Interviewer: The target is a DUF6265 domain-containing protein from Microscilla.

Target sequence: MRWISQWLATGCLVFITLSFGYGQMLNKLPTDKFFNQIVGTWKLNNRPVLEQWTQATSGSFQARVLDLSKGDSTFTETIRVIKDKGQVCFVAKVLEQNDGKPIKFRLAKKRKKKVIFINEKHDFPQKIEYRLKNTQTLQVQISGVVRKKVRKITFVYQRIK

Starting nanobody, numbered sequentially like the target: QVQLVESGGGLVQAGGSLRLSCAASRRLRSNSAMAWFRQAPGKEREFVAKIGWRGGTPTYGDSVKGRFTISRDNAEYLVYLQMDSLKPEDTAVYYCAASPGGFGLSLEEFYFYWGQGTQVTVSS

Predicted structure:
């Protein structure tokens, strides 16, 4: 009886571990192919800024942004790509702003080499576009309407890892 | 539409202090950021400090960290830059700037509103 209970407990632990591991499969997103391609470290052209994309053990993709011109290499913006209420969302958190409250953008468009996220209620940006131009070049465009005029900022990154 | 006006610049001896103020002509949105940039003659404009309106920890450029302090007064639409232990290399025109939202806040491309600047001169 005790020997069988030990086997069952061990089996439950393996089940819990496998369920945790296979919970990654439940979190698989239609954007995963795109974000898998951009895993690595990206350097912004002509600026001391890095964007680092990683895949968490859960299988979800995340990033942090390092702005080395601020004199604090640990000061980061974080990005997570999650499923929320059936939608793929790009969740950005700037620790030094908005009480650390995240800003959520929902998936609007997905291609092999491009993803677009939107939040029409945000002041700026209202649209975030990632475009992988080739394996070494990532373009990020942010845009929105500011004072009735469309404003667009384009960042070009080169892979360094 | 939004106007930013800097004040408090002037001439000061090395080791001295100045406090710059930036007044906004109207209330900024709660998710806006305010920043100070500076430009010395013949040099590119340089990030100095930033602060958000709803909180968070201010950030500073390497050259001023530990000597300068940015703060705000939400009730008065004011942002301050306290400059201590001033050095001759701090001599520049100091600009106040505002962003409508909060990404990459040390990059001047995110700042859509700018003041005219105030001169700070630090003599030896």
């Amino acid at each position: 009886m005790r020997w069988i209970s030990q086997w069952l407990a061990t089996g439950c632990l393996v089940f819990i571990t496998l369920s945790f591991g296979y919970g990654q499969m439940l979190n698989k997103l239609p954007t995963d192919k795109f974000f898998n391609q951009i895993v690595g470290t990206w350097k912004l052209n002509n600026r001391p800024v890095l964007e680092q994309w990683t895949q968490a053990t859960s299988g979800s993709f995340q990033a942090r942004v390092l702005d080395l011109s601020k004199g604090d290499s640990t000061f980061t913006e974080t990005i997570r790509v999650i499923k929320d209420k059936g939608q793929v969302c790009f969740v950005a958190k700037v620790l030094e702003q908005n009480d650390g409250k995240p800003i959520k953008f929902r998936l609007a468009k997905k291609r092999k080499k491009k993803v677009i996220f939107i939040n029409e209620k945000h002041d700026f940006p209202q649209k975030i576009e990632y475009r992988l131009k080739n394996t070494q070049t990532l373009q990020v465009q942010i845009s929105g309407v500011v004072r009735k005029k469309v404003r667009k900022i384009t960042f070009v990154y080169q892979r360094i890892k | 539409q939004v106007q930013l006006v800097e004040s408090g610049g002037g001439l000061v001896q090395a080791g001295g202090s100045l406090r710059l103020s930036c007044a906004a002509s109207r209330r900024l949105r709660s998710n806006s950021a305010m920043a100070w940039f500076r430009q010395a003659p013949g040099k590119e404009r340089e990030f100095v400090a930033k602060i958000g309106w709803r909180g968070g920890t201010p950030t500073y450029g390497d050259s001023v960290k530990g000597r300068f302090t940015i703060s705000r007064d939400n009730a008065e639409y004011l942002v301050y830059l306290q400059m201590d232990s001033l050095k001759p290399e701090d001599t520049a025109v100091y600009y106040c700037a505002a962003s409508p939202g909060g990404f990459g806040l040390s990059l001047e491309e995110f700042y859509f509103y700018w003041g005219q600047g105030t001169q700070v001169t630090v003599s030896s």

Designer: All structures and binding outcomes here are computed predictions, not measurements.

Interviewer: The first mutant swaps G to R at position 55, in the binder's CDR2. The glycine only grazes the target's E96, Q97 and N98. What happens?

Designer: The prediction is essentially unchanged, so the starting design remains the running best. R55 lies against the target's D99 and hydrogen bonds to its backbone, but that brings no net gain.

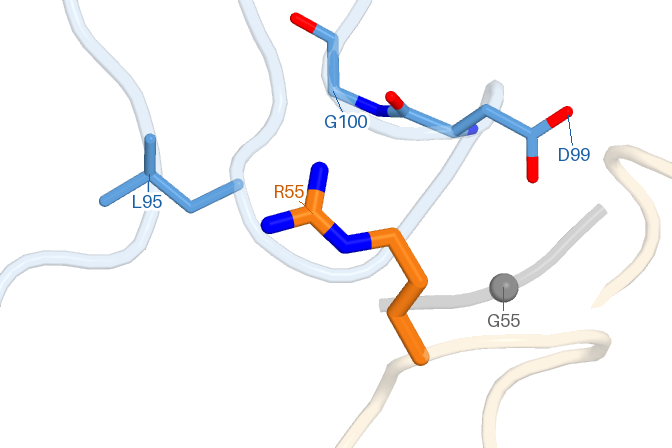
G to R at position 55 near the target's L95, D99 and G100, with the old side chain gray, the new one orange and target residues blue. Each close-up shows one of several predicted models, with close polar atoms joined by dashes; the description keeps to bonds found in a majority of the models.

Interviewer: What about three CDR3 swaps: G to S at 101, G to L at 104 and F to L at 112? The glycines brush the target's F124 and E77 respectively, while F112 rests on its F124, V146, R151 and I153.

Designer: This mutant comes out behind in the prediction, with no reliable binding arrangement. Losing glycine flexibility or the aromatic ring could matter, but the swaps cannot be separated.

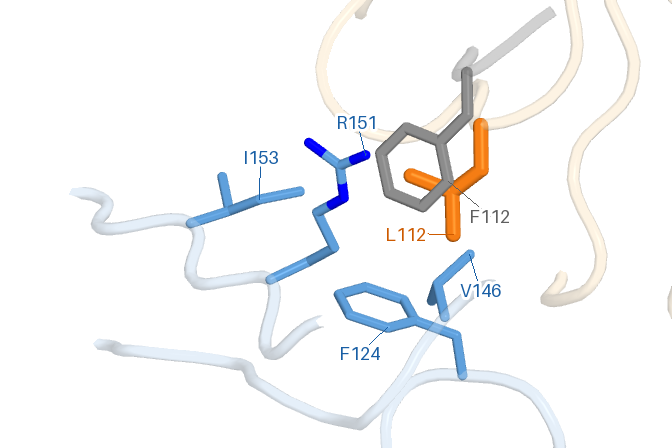
F to L at position 112, with the target's F124, V146, R151 and I153.

Interviewer: And G to N at 102, also in CDR3? That glycine lightly touches the target's V94 and Q97.

Designer: It comes out far ahead and becomes the running best. N102 itself only skims the target's V94 and E96, but its neighbors gain contacts: the binder's P100 with the target's V146, F103 with F124, and L105 with V65. Asparagine may favor a loop shape that seats those hydrophobic side chains better.

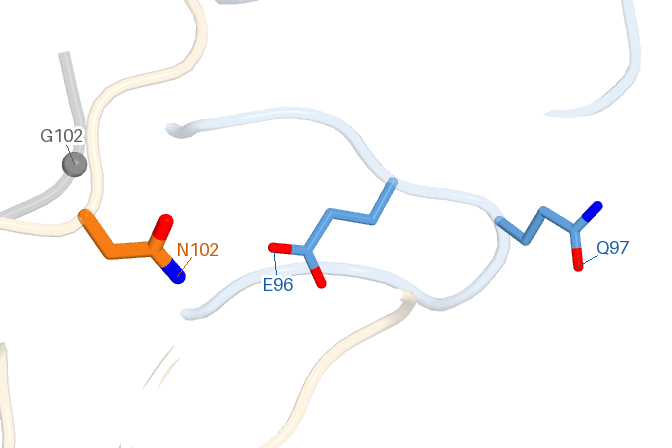
G to N at position 102, near the target's E96 and Q97.

Interviewer: In CDR1, S30 has no consistent contact with the target. How does S to D at 30 fare?

Designer: It finishes level with the running best and is not kept. D30 only just reaches the target's D123, probably too marginally for the shared negative charge to matter.

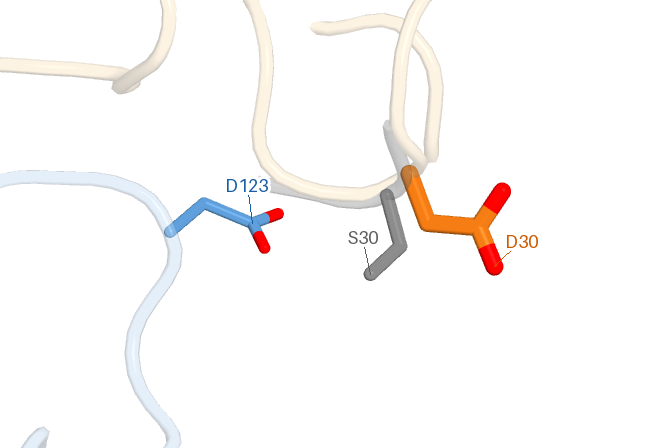
S to D at position 30, near the target's D123.

Interviewer: The binder's F110, in CDR3, covers the target's strand residues I142, I153 and F155. What does F to L at 110 do?

Designer: The prediction hardly moves, and phenylalanine stays. Leucine retains only the F155 contact, while the binder's S106 gains a hydrogen bond to the target's D67 and L107 meets L44. Those gains may offset the smaller side chain.

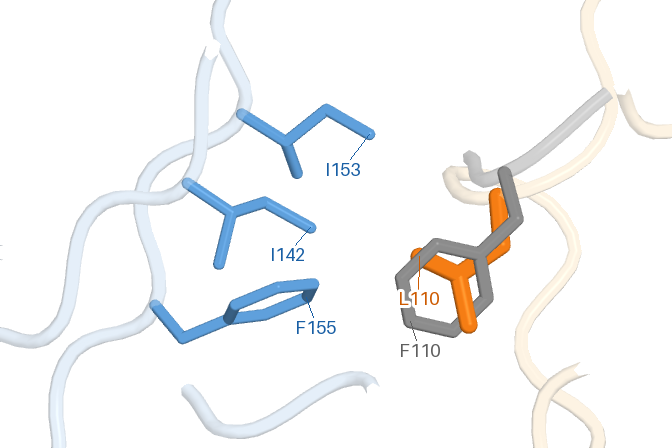
F to L at position 110, with the target's I142, I153 and F155.

Interviewer: Take L to R at 107, where the CDR3 leucine sits against the target's R47 and F155.

Designer: That falls far behind, and the complex cannot be modelled with confidence. Arginine probably suits neither neighbor, bringing positive charge toward R47 and a polar group toward the ring of F155.

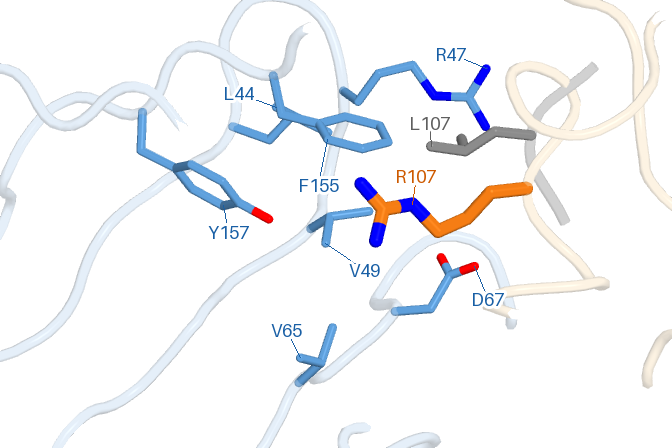
L to R at position 107, with target residues including L44, R47 and F155.

Interviewer: Now combine P to T at 58 in CDR2 with N to G at 102 and Y to F at 111 in CDR3. P58 and Y111 make no lasting contact, and N102 skims the target's V94 and E96.

Designer: The prediction puts it far behind, without a dependable placement. Undoing the helpful asparagine is a natural suspect, though the other swaps could also disturb their loops.

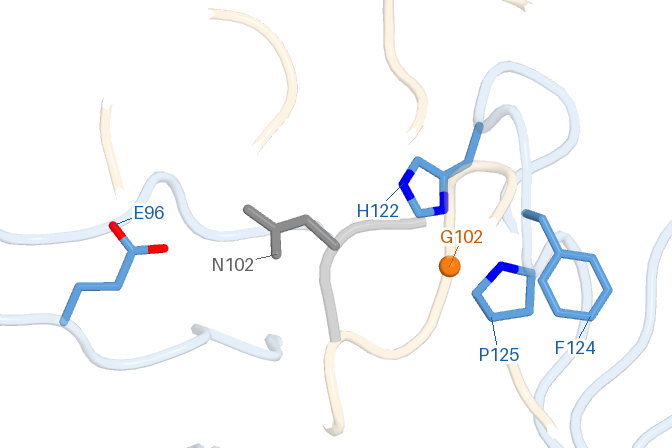
N to G at position 102, laid onto the earlier design's pose, with the target's E96, H122, F124 and P125.

Interviewer: What about L to D at 107, replacing that same leucine beside the target's R47 and F155?

Designer: It comes out far behind, again with no trustworthy arrangement. Aspartate might have paired with R47, yet both charges fare badly here. The likelier need is a nonpolar side chain against F155 and the hydrocarbon stem of R47.

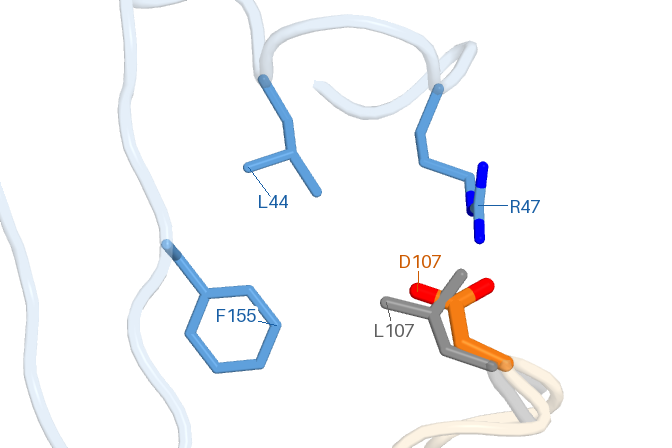
L to D at position 107, laid onto the earlier design's pose, with the target's L44, R47 and F155.

Interviewer: In the running best, CDR3's F103 nestles against the target's F124, P125 and I142. How about F to H at 103?

Designer: Histidine comes out behind. It loses those contacts and only brushes the target's E77 and V94, although the binder's framework D62 now meets the target's K70. A smaller, more polar ring seems poorly suited to this hydrophobic patch.

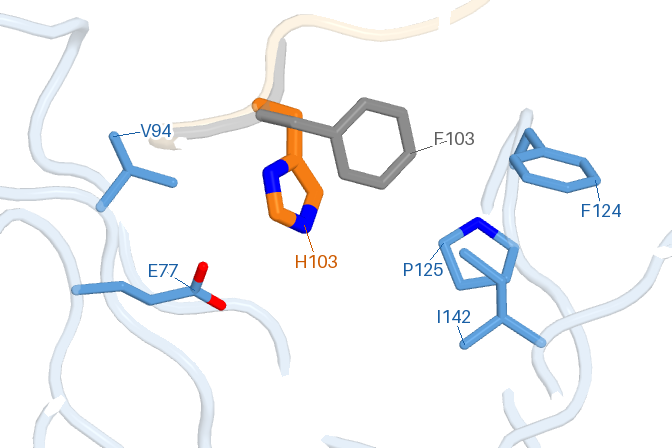
F to H at position 103, with the target's E77, V94, F124, P125 and I142.

Interviewer: Consider A to L at 33 in CDR1, G to S at 55 and F to L at 110. A33 has no regular contact, G55 grazes the target's E96, and F110 covers its I142, I153 and F155.

Designer: Together they come out ahead, and all three enter the running best. L33 rests on the target's Q97, S55 lightly touches Q97 and D99, and L110 keeps F155. Since the swap at 110 was neutral alone, the extra contact with the Q97 loop may explain the gain, but no single swap can take the credit.

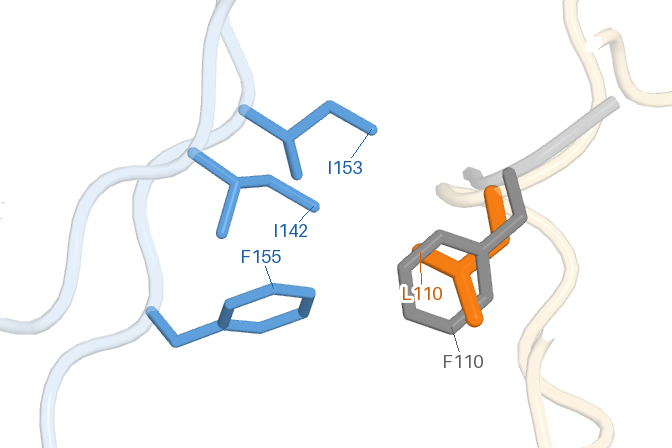
F to L at position 110, with the target's I142, I153 and F155.

Interviewer: What of T to S at 57 in CDR2, with E to D at 108 and F to P at 112 in CDR3? T57 grazes the target's E96, Q97 and N98, E108 just reaches R47, and F112 lies on F124, R151 and I153.

Designer: This one lands behind in the prediction. S57 makes a backbone hydrogen bond to the target's Q97, and D108 forms a salt bridge with R47, but P112 keeps only R151. Lost aromatic packing or proline's backbone constraint may outweigh the polar gains, though neither is isolated.

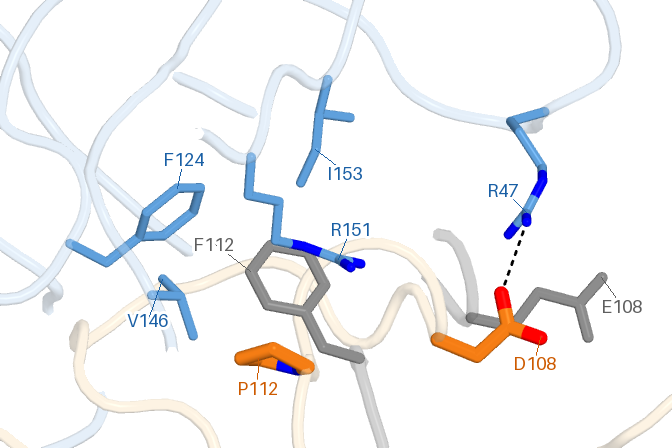
F to P at position 112 and E to D at position 108, with the target's R47, F124, V146, R151 and I153.

Interviewer: The backbone of G52, in CDR2, hydrogen bonds to the target's Q97. What comes of G to N at 52?

Designer: The mutant comes out ahead and takes over as the running best. N52 gives up that bond and merely brushes the target's D99, and the binder's N31 loses a hydrogen bond to the target's D123. However, the binder's T59 gains one to the target's E96, and its R54 no longer sits near the like-charged K101 of the target. The benefit may come from repositioning CDR2.

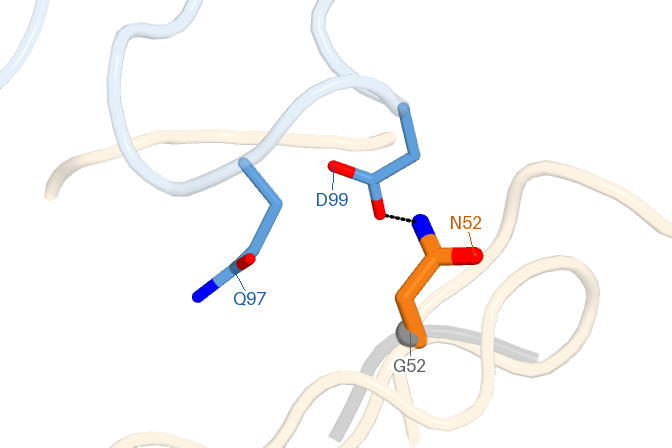
G to N at position 52, near the target's Q97 and D99.

Interviewer: And S to N at 106? In the running best, this CDR3 serine has no persistent contact.

Designer: The two are about even, so serine stays. N106 makes only glancing contact with the target's D67 and K70, apparently too little to matter.

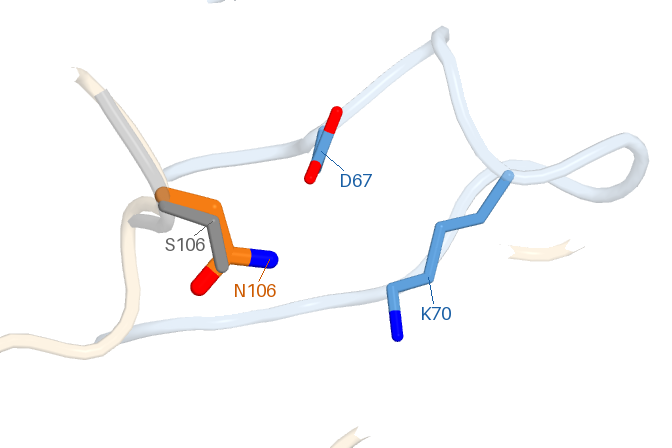
S to N at position 106, near the target's D67 and K70.

Interviewer: Next door, the binder's L105 lies on the target's strand residues V49 and V65. How does L to F at 105 do?

Designer: Phenylalanine comes out behind. It keeps both valines and also reaches the target's D67, so lost contacts do not explain the result. The rigid ring may fit less comfortably, or crowd a carboxylate that prefers water.

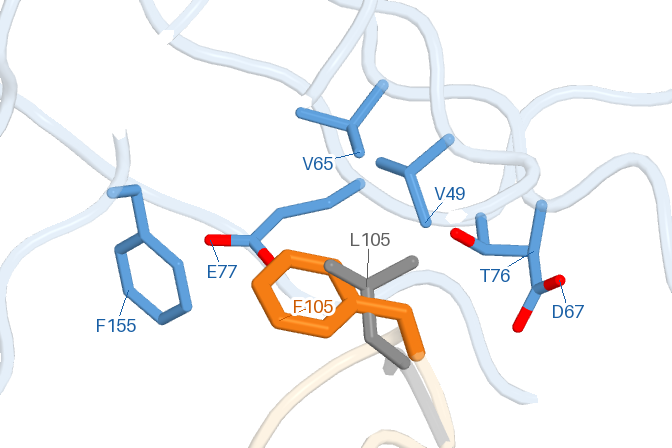
L to F at position 105, with target residues including V49, V65 and D67.

Interviewer: In CDR1, R29 leans on the target's D123 and forms a salt bridge with it. What about R to K at 29?

Designer: There is no clear change in the prediction, and arginine stays. Lysine still rests against D123 but lacks the salt bridge, suggesting that this bridge contributes little.

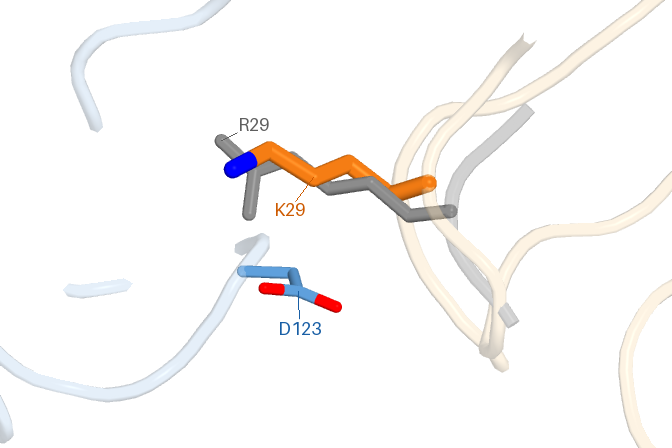
R to K at position 29, beside the target's D123.

Interviewer: What happens with G to L at 101, where the CDR3 glycine brushes the target's F124?

Designer: It drops far behind. L101 does settle against F124, and the binder's S106 gains a backbone hydrogen bond to the target's D67. But the binder's P100 loses the target's F124 and V146, and T59 loses its bond to E96. Glycine probably gives the loop the room or backbone angles it needs, which would also fit the setback in the mutant containing S101.

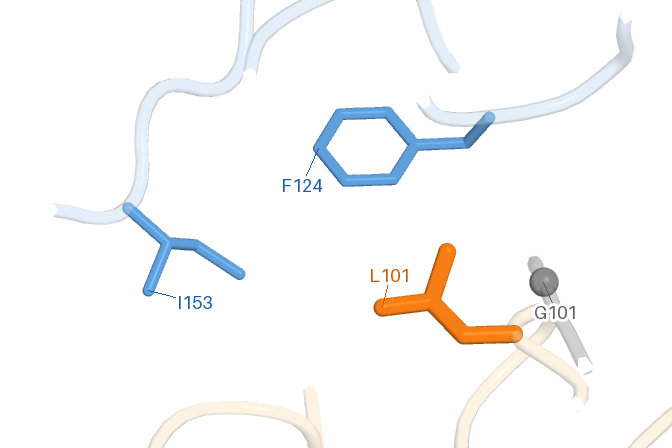
G to L at position 101, with the target's F124 and I153.

Interviewer: Which design is best overall?

Designer: The one carrying A to L at 33, G to N at 52, G to S at 55, G to N at 102 and F to L at 110. It comes out far ahead of the start, with a confidently predicted interface.

Its sequence is: QVQLVESGGGLVQAGGSLRLSCAASRRLRSNSLMAWFRQAPGKEREFVAKINWRSGTPTYGDSVKGRFTISRDNAEYLVYLQMDSLKPEDTAVYYCAASPGNFGLSLEELYFYWGQGTQVTVSS

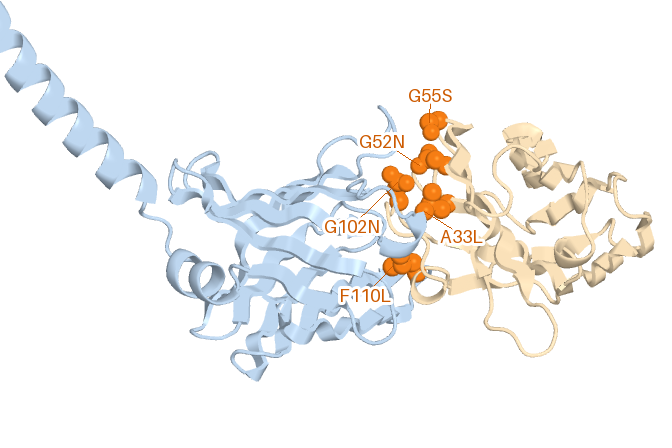
The whole final complex, with the target pale blue, the binder pale orange and side chains that differ from the start as orange spheres.

Interviewer: So what does this target want from a binder?

Designer: The predictions favor a hydrophobic CDR3. The binder's P100, F103 and F112 gather around the target's F124, reaching P125, I142, V146 and I153 between them. Leucine suits binder position 105, over the target's V49 and V65, and position 107, against R47, while 110 accepts leucine or phenylalanine. Glycine at 101 and asparagine at 102 seem to shape the loop.

Polar contacts surround that core. The binder's E108 and E109 pair with the target's R47, and R29 with D123, though lysine serves too. In CDR2, asparagine is favored at 52, with K50 and T59 engaging the target's E96, and R54 and S55 its D99.

The predictions argue against either charge at 107, histidine at 103, and extra bulk at 101 or 105. They also suggest keeping F112, although it was only replaced alongside other swaps.